Client: What is the target?

Consultant: It is a glutathione S-transferase from Alphaproteobacteria. The site is a largely helical surface with an adjoining loop.

Client: Here is the target sequence: MTLKLYHCPRTRSIRVYWALEELGLDYEIEPVPFDRAWFRSPEWRALSPVGKVPVFFDGEERLIESVAVIHYLAEKYAEGKLARRPTDSDYGQFLQWLHFGEAGVGPYVTMLIAQTRLLPPEQRLEPMKQWAIAETKNCCAFIEQSLEGKQFILGDEFSLADISLGYALYLVKISGEAQNILGPRTQEYFARLAARPAWKKASAA

And here is the starting design, a 77-residue minibinder: SRRRRGGMTPDDRKLDAYVDSLLAEGNLTFKEYFNQVMYFAEAEGIRLSMDDVLWAMAEYADATGDTKPLDDYSFLR

Computed backbone of the complex, before any changes:
Amino acid sequence: MTLKLYHCPRTRSIRVYWALEELGLDYEIEPVPFDRAWFRSPEWRALSPVGKVPVFFDGEERLIESVAVIHYLAEKYAEGKLARRPTDSDYGQFLQWLHFGEAGVGPYVTMLIAQTRLLPPEQRLEPMKQWAIAETKNCCAFIEQSLEGKQFILGDEFSLADISLGYALYLVKISGEAQNILGPRTQEYFARLAARPAWKKASAA
Amino acid sequence: SRRRRGGMTPDDRKLDAYVDSLLAEGNLTFKEYFNQVMYFAEAEGIRLSMDDVLWAMAEYADATGDTKPLDDYSFLR
Repeated sequence: MTLKLYHCPRTRSIRVYWALEELGLDYEIEPVPFDRAWFRSPEWRALSPVGKVPVFFDGEERLIESVAVIHYLAEKYAEGKLARRPTDSDYGQFLQWLHFGEAGVGPYVTMLIAQTRLLPPEQRLEPMKQWAIAETKNCCAFIEQSLEGKQFILGDEFSLADISLGYALYLVKISGEAQNILGPRTQEYFARLAARPAWKKASAA
Repeated sequence: SRRRRGGMTPDDRKLDAYVDSLLAEGNLTFKEYFNQVMYFAEAEGIRLSMDDVLWAMAEYADATGDTKPLDDYSFLR
């Protein structure tokens, strides 16, 4: 077996697991506990110098960055399935949305999860939580507008851009703030994504 | 300090002056300081970027020598 994902539940490694399933690739899963002490350990840092998930191996080649890994998989092993090529008319939109999930909305959703779920209550800051809600909502308003007349973010076809955004929307859902943040088209959109068997498998693990 | 080409906006100047005044009075905990910065921005209609948030944390650490808040929020960097 040449493909291996170090996967931690509810983390960004879901994007890679989801992509592996959507692309129909063979792979191994190495479980990683959600444990700050373990993420700081020398054992984990030998595999992940930055101390984060996901870590992915293609044979001996180590890759990190969930969005980069899913793009790599589609191009190298699936002939560009779920991706776009420079000659496609929507290539620029594909790149924008593929990266928006992590580099655009991602930082605000990360703060939202920190203030609602991850930080001990004594470290939480109510104005920071409200700021994170407002900024995430601003990013999600763009998603909402862009979904008008579409089943998926690029149009009628599911793509890696939906995998990128889908994880970010999942975090909004588990924060408990989805009704404050997501418009109705975006809520229906995530429901469509969440109905996919590949999502159910990747998110349950 | 902030890194801005072409100078600071009026909102940047207001925020910077307020932060300077808070830190000059001293003796605020990070939570007290940061909450007041956030409340000021809201009252003035100033929309904070992530860079503004990180900057405000750094200003507190620089002024007080207390780096614990930066460590607690290191996942932002």

How are the mutations judged?

Consultant: Each trial is compared with the baseline, the best design so far. Structures and binding changes alike are computed, not measured in the lab.

Client: The binder's loop residue Arg47 forms a salt bridge with the target's Glu135. Suppose we change Arg47 to Tyr. What happens to binding?

Consultant: It is predicted to weaken, and no reliable pose emerges. Tyrosine has no positive charge to offer Glu135, which probably explains the loss.

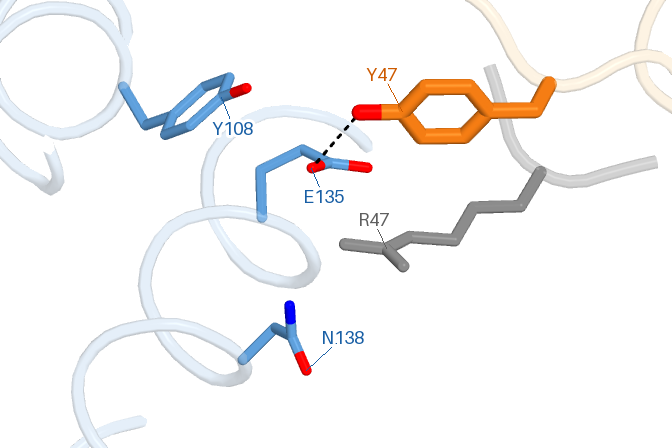
Arg47 to Tyr near the target's Tyr108, Glu135 and Asn138, with the old side chain gray, the new one orange and target residues blue. These views use one predicted model apiece and draw its polar contacts as dashes; the description keeps to bonds found in a majority of the models.

Client: Val53, in the binder's third helix, rests against the target's Met128 and Trp131. How does Val53 to Phe compare with the baseline?

Consultant: Its predicted affinity is a close match. Phenylalanine keeps both partners, and the binder's Met50 gains the target's Met111. This greasy spot seems to accept extra bulk without rewarding it, so valine stays.

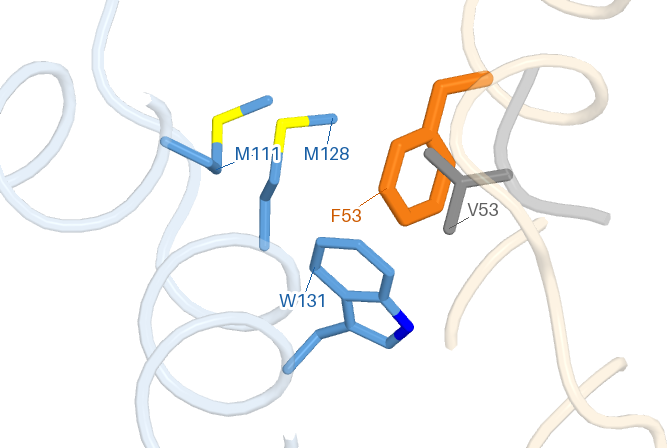
Val53 to Phe, with the target's Met111, Met128 and Trp131.

Client: Tyr73, in the binder's fourth helix, touches the target's Met111, Leu119 and Leu125, and hydrogen-bonds to Gln115 and the backbone of Gln123. Does Tyr73 to Leu improve recognition?

Consultant: No, predicted recognition worsens, and the binder cannot be placed with confidence. Leucine is shorter and has no hydroxyl, so it probably cannot reproduce that mix of packing and hydrogen bonding.

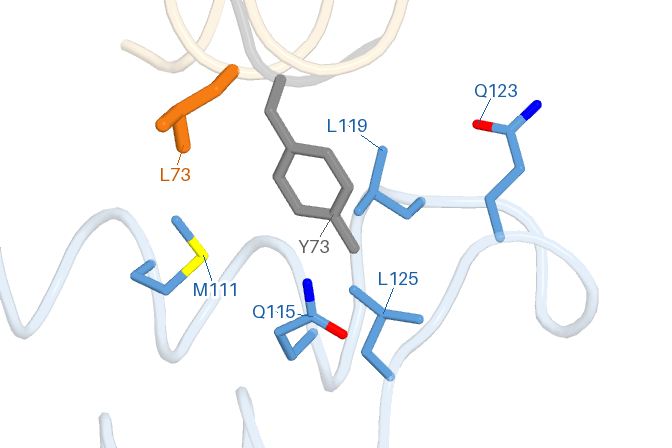
Tyr73 to Leu, with the target's Met111, Gln115, Leu119, Gln123 and Leu125.

Client: Next door, the binder's Asp72 only grazes the target's Leu119 and Gln123. I need something at least as good as the baseline. Does Asp72 to Leu clear that bar?

Consultant: Yes, it is predicted to surpass it. Leucine settles against Leu119, although the binder's Tyr73 loses its bond to the Gln123 backbone. A hydrocarbon side chain likely suits that nonpolar neighbor better than a charged one. This becomes the baseline.

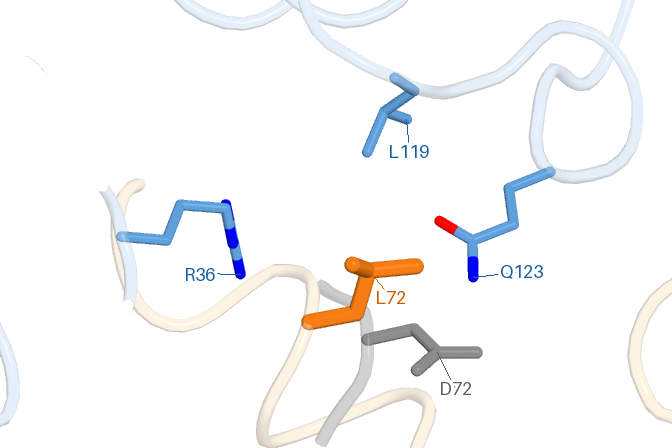
Asp72 to Leu, with the target's Arg36, Leu119 and Gln123.

Client: Phe34, in the binder's second helix, lies against the target's Leu125 and Met128. Where does Phe34 to Met stand?

Consultant: Far ahead of the baseline in predicted binding. Methionine keeps both partners, and the binder's Lys31 gains a hydrogen bond to the backbone of the target's Glu122. A flexible chain may fit better than a rigid ring, letting the helix settle against the target's loop. The baseline now carries Leu72 and Met34.

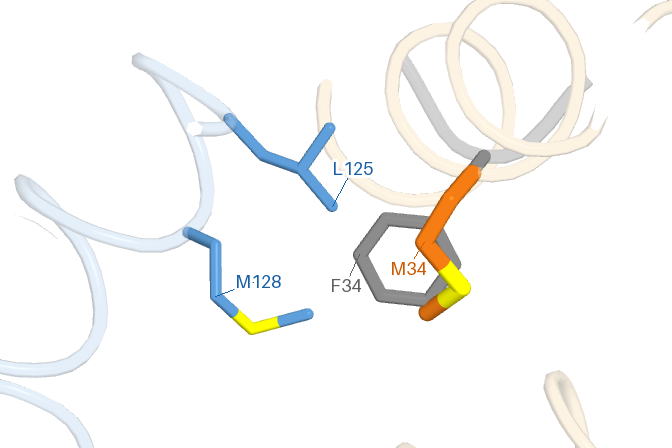
Phe34 to Met, with the target's Leu125 and Met128.

Client: Ser21, in the binder's first helix, has no lasting contact with the target. Will the target be bound less tightly after Ser21 to Arg?

Consultant: No, about equally tightly in the prediction. Arginine finds no steady partner either, presumably because it lies away from the interface. Serine stays.

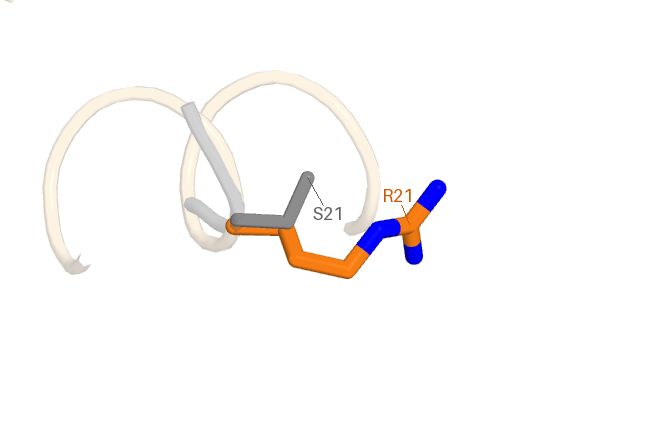
Ser21 to Arg, with no target residue close enough to be drawn.

Client: Phe75, in the binder's fourth helix, covers the target's Thr110 and Ala114. What if we introduce Phe75 to Leu?

Consultant: Binding is expected to weaken sharply. Leucine reaches only Thr110. The binder's Tyr73 also loses the target's Met111 and Gln115, and Lys31 loses a hydrogen bond to the target's Arg124 backbone. The broad ring probably spans these small residues and steadies its neighbors.

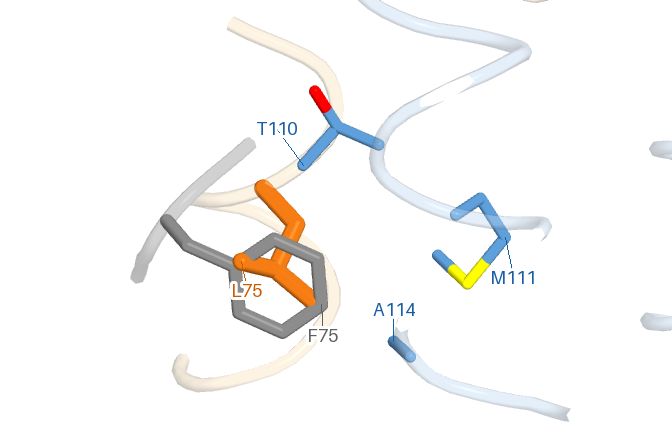
Phe75 to Leu, with the target's Thr110, Met111 and Ala114.

Client: Asn35, in the binder's second helix, touches the target's Pro127. How does Asn35 to Lys compare in affinity?

Consultant: It is predicted to fall short of the baseline. Lysine touches Leu125 as well as Pro127, and the binder's Leu72 gains the target's Gln123. However, Lys31 loses its bond to the target's Arg124, and Met34 leaves the target's Met128. Those losses may outweigh the gains.

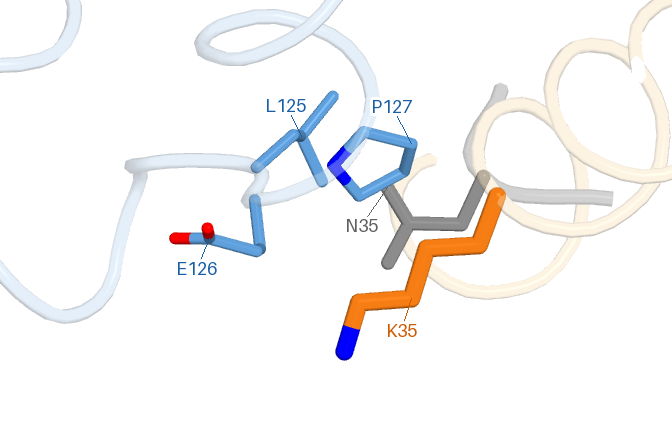
Asn35 to Lys, with the target's Leu125, Glu126 and Pro127.

Client: Back to the binder's Val53, against the target's Met128 and Trp131. Does Val53 to Glu improve recognition?

Consultant: No, predicted recognition is far worse, with no dependable pose. Since valine and phenylalanine both work here, the likely problem is burying a charge against nonpolar side chains.

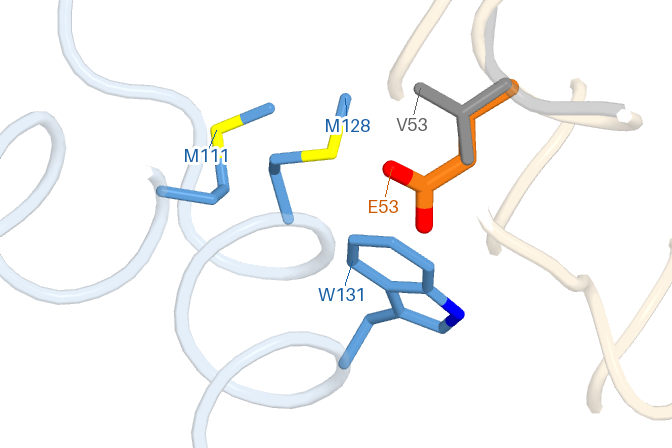
Val53 to Glu, laid onto the earlier design's pose, with the target's Met111, Met128 and Trp131.

Client: Met50, in the binder's third helix, contacts the target's Pro107, Tyr108 and Trp131. Is Met50 to Ile at least as good as the baseline?

Consultant: Yes, it roughly matches it in the prediction. Isoleucine keeps the same partners, though the binder's Arg77 loses a backbone hydrogen bond to the target's Lys52. Either hydrophobic shape seems to suit these rings, and methionine stays.

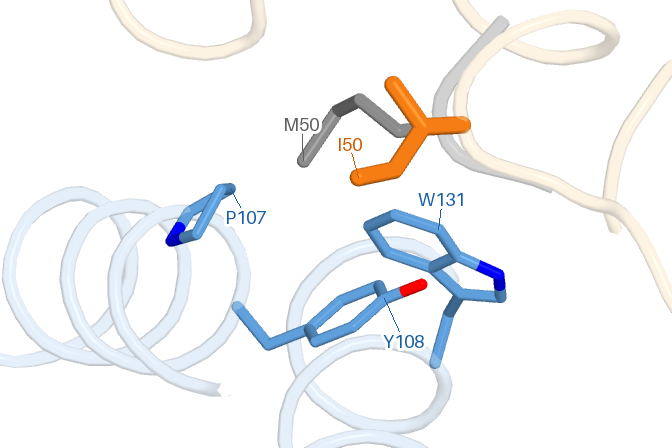
Met50 to Ile, with the target's Pro107, Tyr108 and Trp131.

Client: Tyr39, in the binder's second helix, leans on the target's Pro127. Where does Tyr39 to Gly stand?

Consultant: Far behind the baseline in predicted binding. Glycine makes no steady contact. The binder's Leu72 gains the target's Gln123, but Lys31 and Met34 lose the target's Arg124 and Met128, respectively. Aromatic rings pack well on proline, and glycine can loosen a helix, so both effects may contribute.

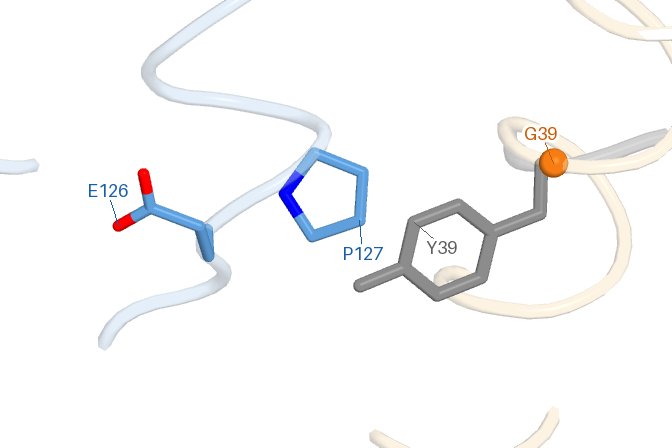
Tyr39 to Gly, with the target's Glu126 and Pro127.

Client: The binder's Tyr73 now touches the target's Met111 and Leu119 and hydrogen-bonds to Gln115. Will the target be bound less tightly after Tyr73 to Val?

Consultant: Yes, less tightly, by the prediction. Valine has no lasting contact, probably because it is too short. The binder's Leu76 picks up the target's Trp131 while Met50 loses it, and Arg77 loses its bond to the target's Lys52.

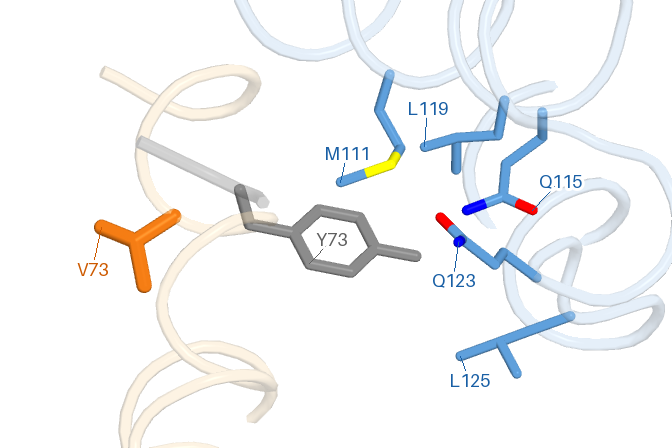
Tyr73 to Val, with the target's Met111, Gln115, Leu119, Gln123 and Leu125.

Client: Lys31, in the binder's second helix, touches the target's Leu125 and hydrogen-bonds to the backbone at Glu122 and Arg124. Suppose we change Lys31 to Tyr. What happens?

Consultant: Predicted binding drops steeply. Tyrosine lies against Gln123 and Leu125 but makes neither hydrogen bond. The binder's Phe75 gains the target's Leu119, while Met34 loses the target's Met128. Lysine's flexible, amine-tipped chain likely reaches the loop's carbonyls in a way a stiff ring cannot.

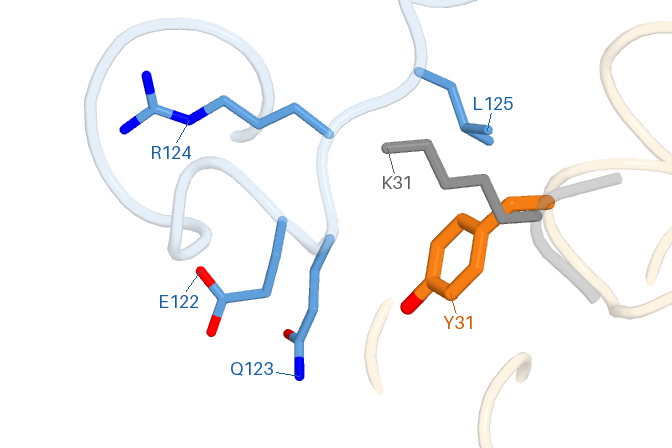
Lys31 to Tyr, with the target's Glu122, Gln123, Arg124 and Leu125.

Client: With the binder's Tyr73 engaging the target's Met111, Gln115 and Leu119, how does Tyr73 to Leu compare with the present baseline?

Consultant: It is predicted to fall far short. Leucine holds no steady contact, and the binder's Phe75 reaching the target's Leu118 and Leu119 does not compensate. A loss on both backgrounds suggests that hydrophobicity alone is not enough here.

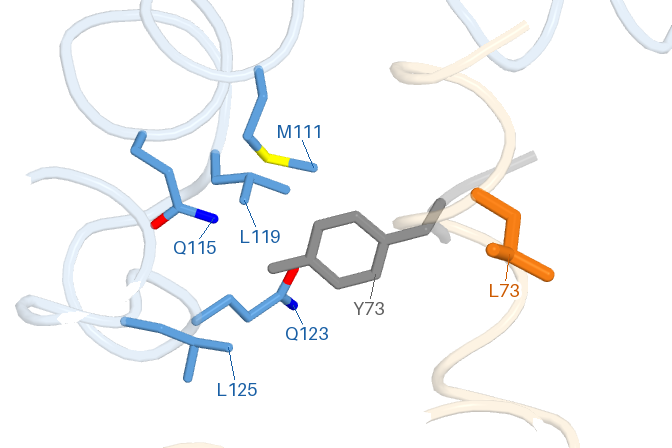
Tyr73 to Leu on the present baseline, with the target's Met111, Gln115, Leu119, Gln123 and Leu125.

Client: Returning to the binder's Asn35, beside the target's Pro127, does Asn35 to Glu improve recognition?

Consultant: No, predicted recognition is essentially unchanged, so asparagine stays. Glutamate touches Leu125 and Pro127, while the binder's Lys31 loses its bond to the target's Glu122. Lysine reaches the same partners yet fares worse, so its positive charge near Lys31 may be the difference.

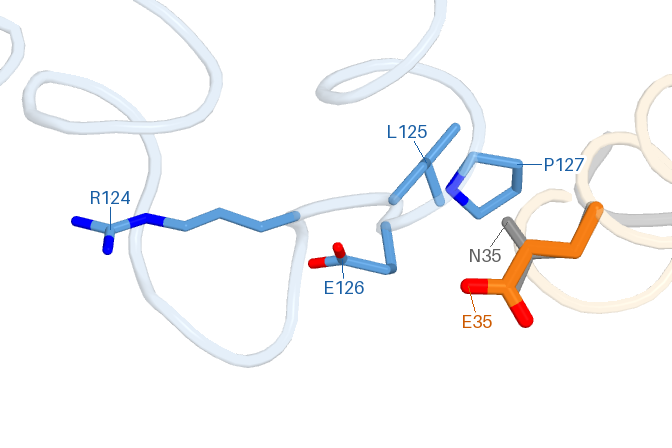
Asn35 to Glu, with the target's Arg124, Leu125, Glu126 and Pro127.

Client: Met38, in the binder's second helix, nestles against the target's Pro127, Met128 and Trp131. Does Met38 to Tyr at least match the baseline?

Consultant: No, it is predicted to miss by a wide margin. The pose shifts, putting tyrosine against Glu126, Pro127 and Gln130. The binder's Phe30 gains the target's Leu125, but Met34 loses the target's Met128. Lys31 trades both its hydrogen bonds for one to the target's Pro121 backbone and contact with Glu122. The ring is probably too bulky for methionine's niche.

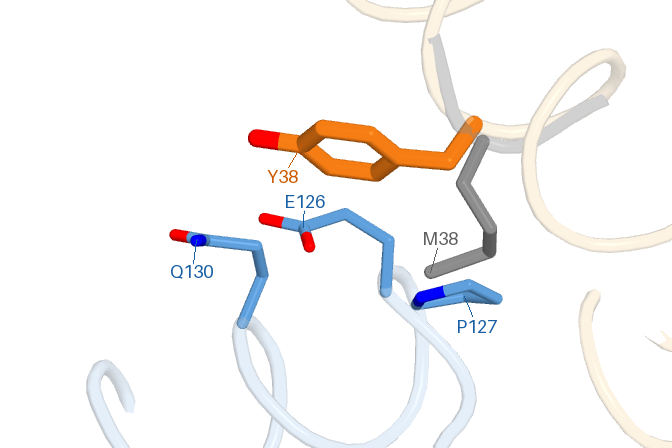
Met38 to Tyr, with the old binder laid onto the new pose and the target's Glu126, Pro127 and Gln130.

Client: Where does Tyr73 to Ile stand, given that the binder's tyrosine contacts the target's Met111, Gln115 and Leu119?

Consultant: Far behind the baseline in predicted binding. Isoleucine keeps no steady contact. The binder's Met57 gains the target's Met128, but Lys31 loses both bonds to the target's loop. Like leucine and valine, isoleucine lacks the ring and hydroxyl, and these trials cannot say which matters more.

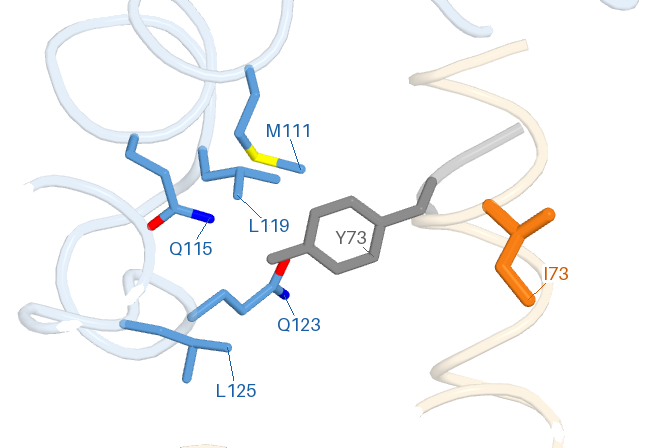
Tyr73 to Ile, with the target's Met111, Gln115, Leu119, Gln123 and Leu125.

Client: Which design is best overall?

Consultant: The one combining Asp72 to Leu and Phe34 to Met. It is predicted to bind far better than the start, with a confidently modelled interface. Its sequence is: SRRRRGGMTPDDRKLDAYVDSLLAEGNLTFKEYMNQVMYFAEAEGIRLSMDDVLWAMAEYADATGDTKPLDLYSFLR

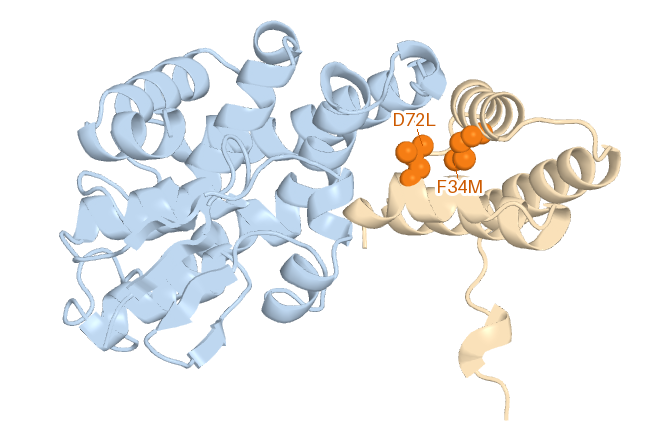
The final complex, with the target pale blue, the binder pale orange and the side chains that differ from the start as orange spheres.

Client: So what does this target want from a binder?

Consultant: The predictions favor a hydrophobic center over the target's Leu125, Pro127, Met128 and Trp131. On the binder, that means flexible methionines at 34 and 38, tyrosine at 39, and nonpolar residues at 50 and 53, where shape is more forgiving. The fourth helix does best with Leu72 against the target's Leu119, Tyr73 reaching Met111 and Gln115, and Phe75 over Thr110 and Ala114.

Around that, they favor the binder's Lys31 bonding to the target's loop backbone and Arg47 pairing with the target's Glu135. The binder's Asp71 also forms modelled salt bridges with the target's Arg36 and Arg40, though no trial tests it.

On the binder, they argue against a negative charge at 53, lysine at 35, glycine at 39, tyrosine at 31, 38 or 47, and smaller aliphatic replacements for the rings at 73 and 75.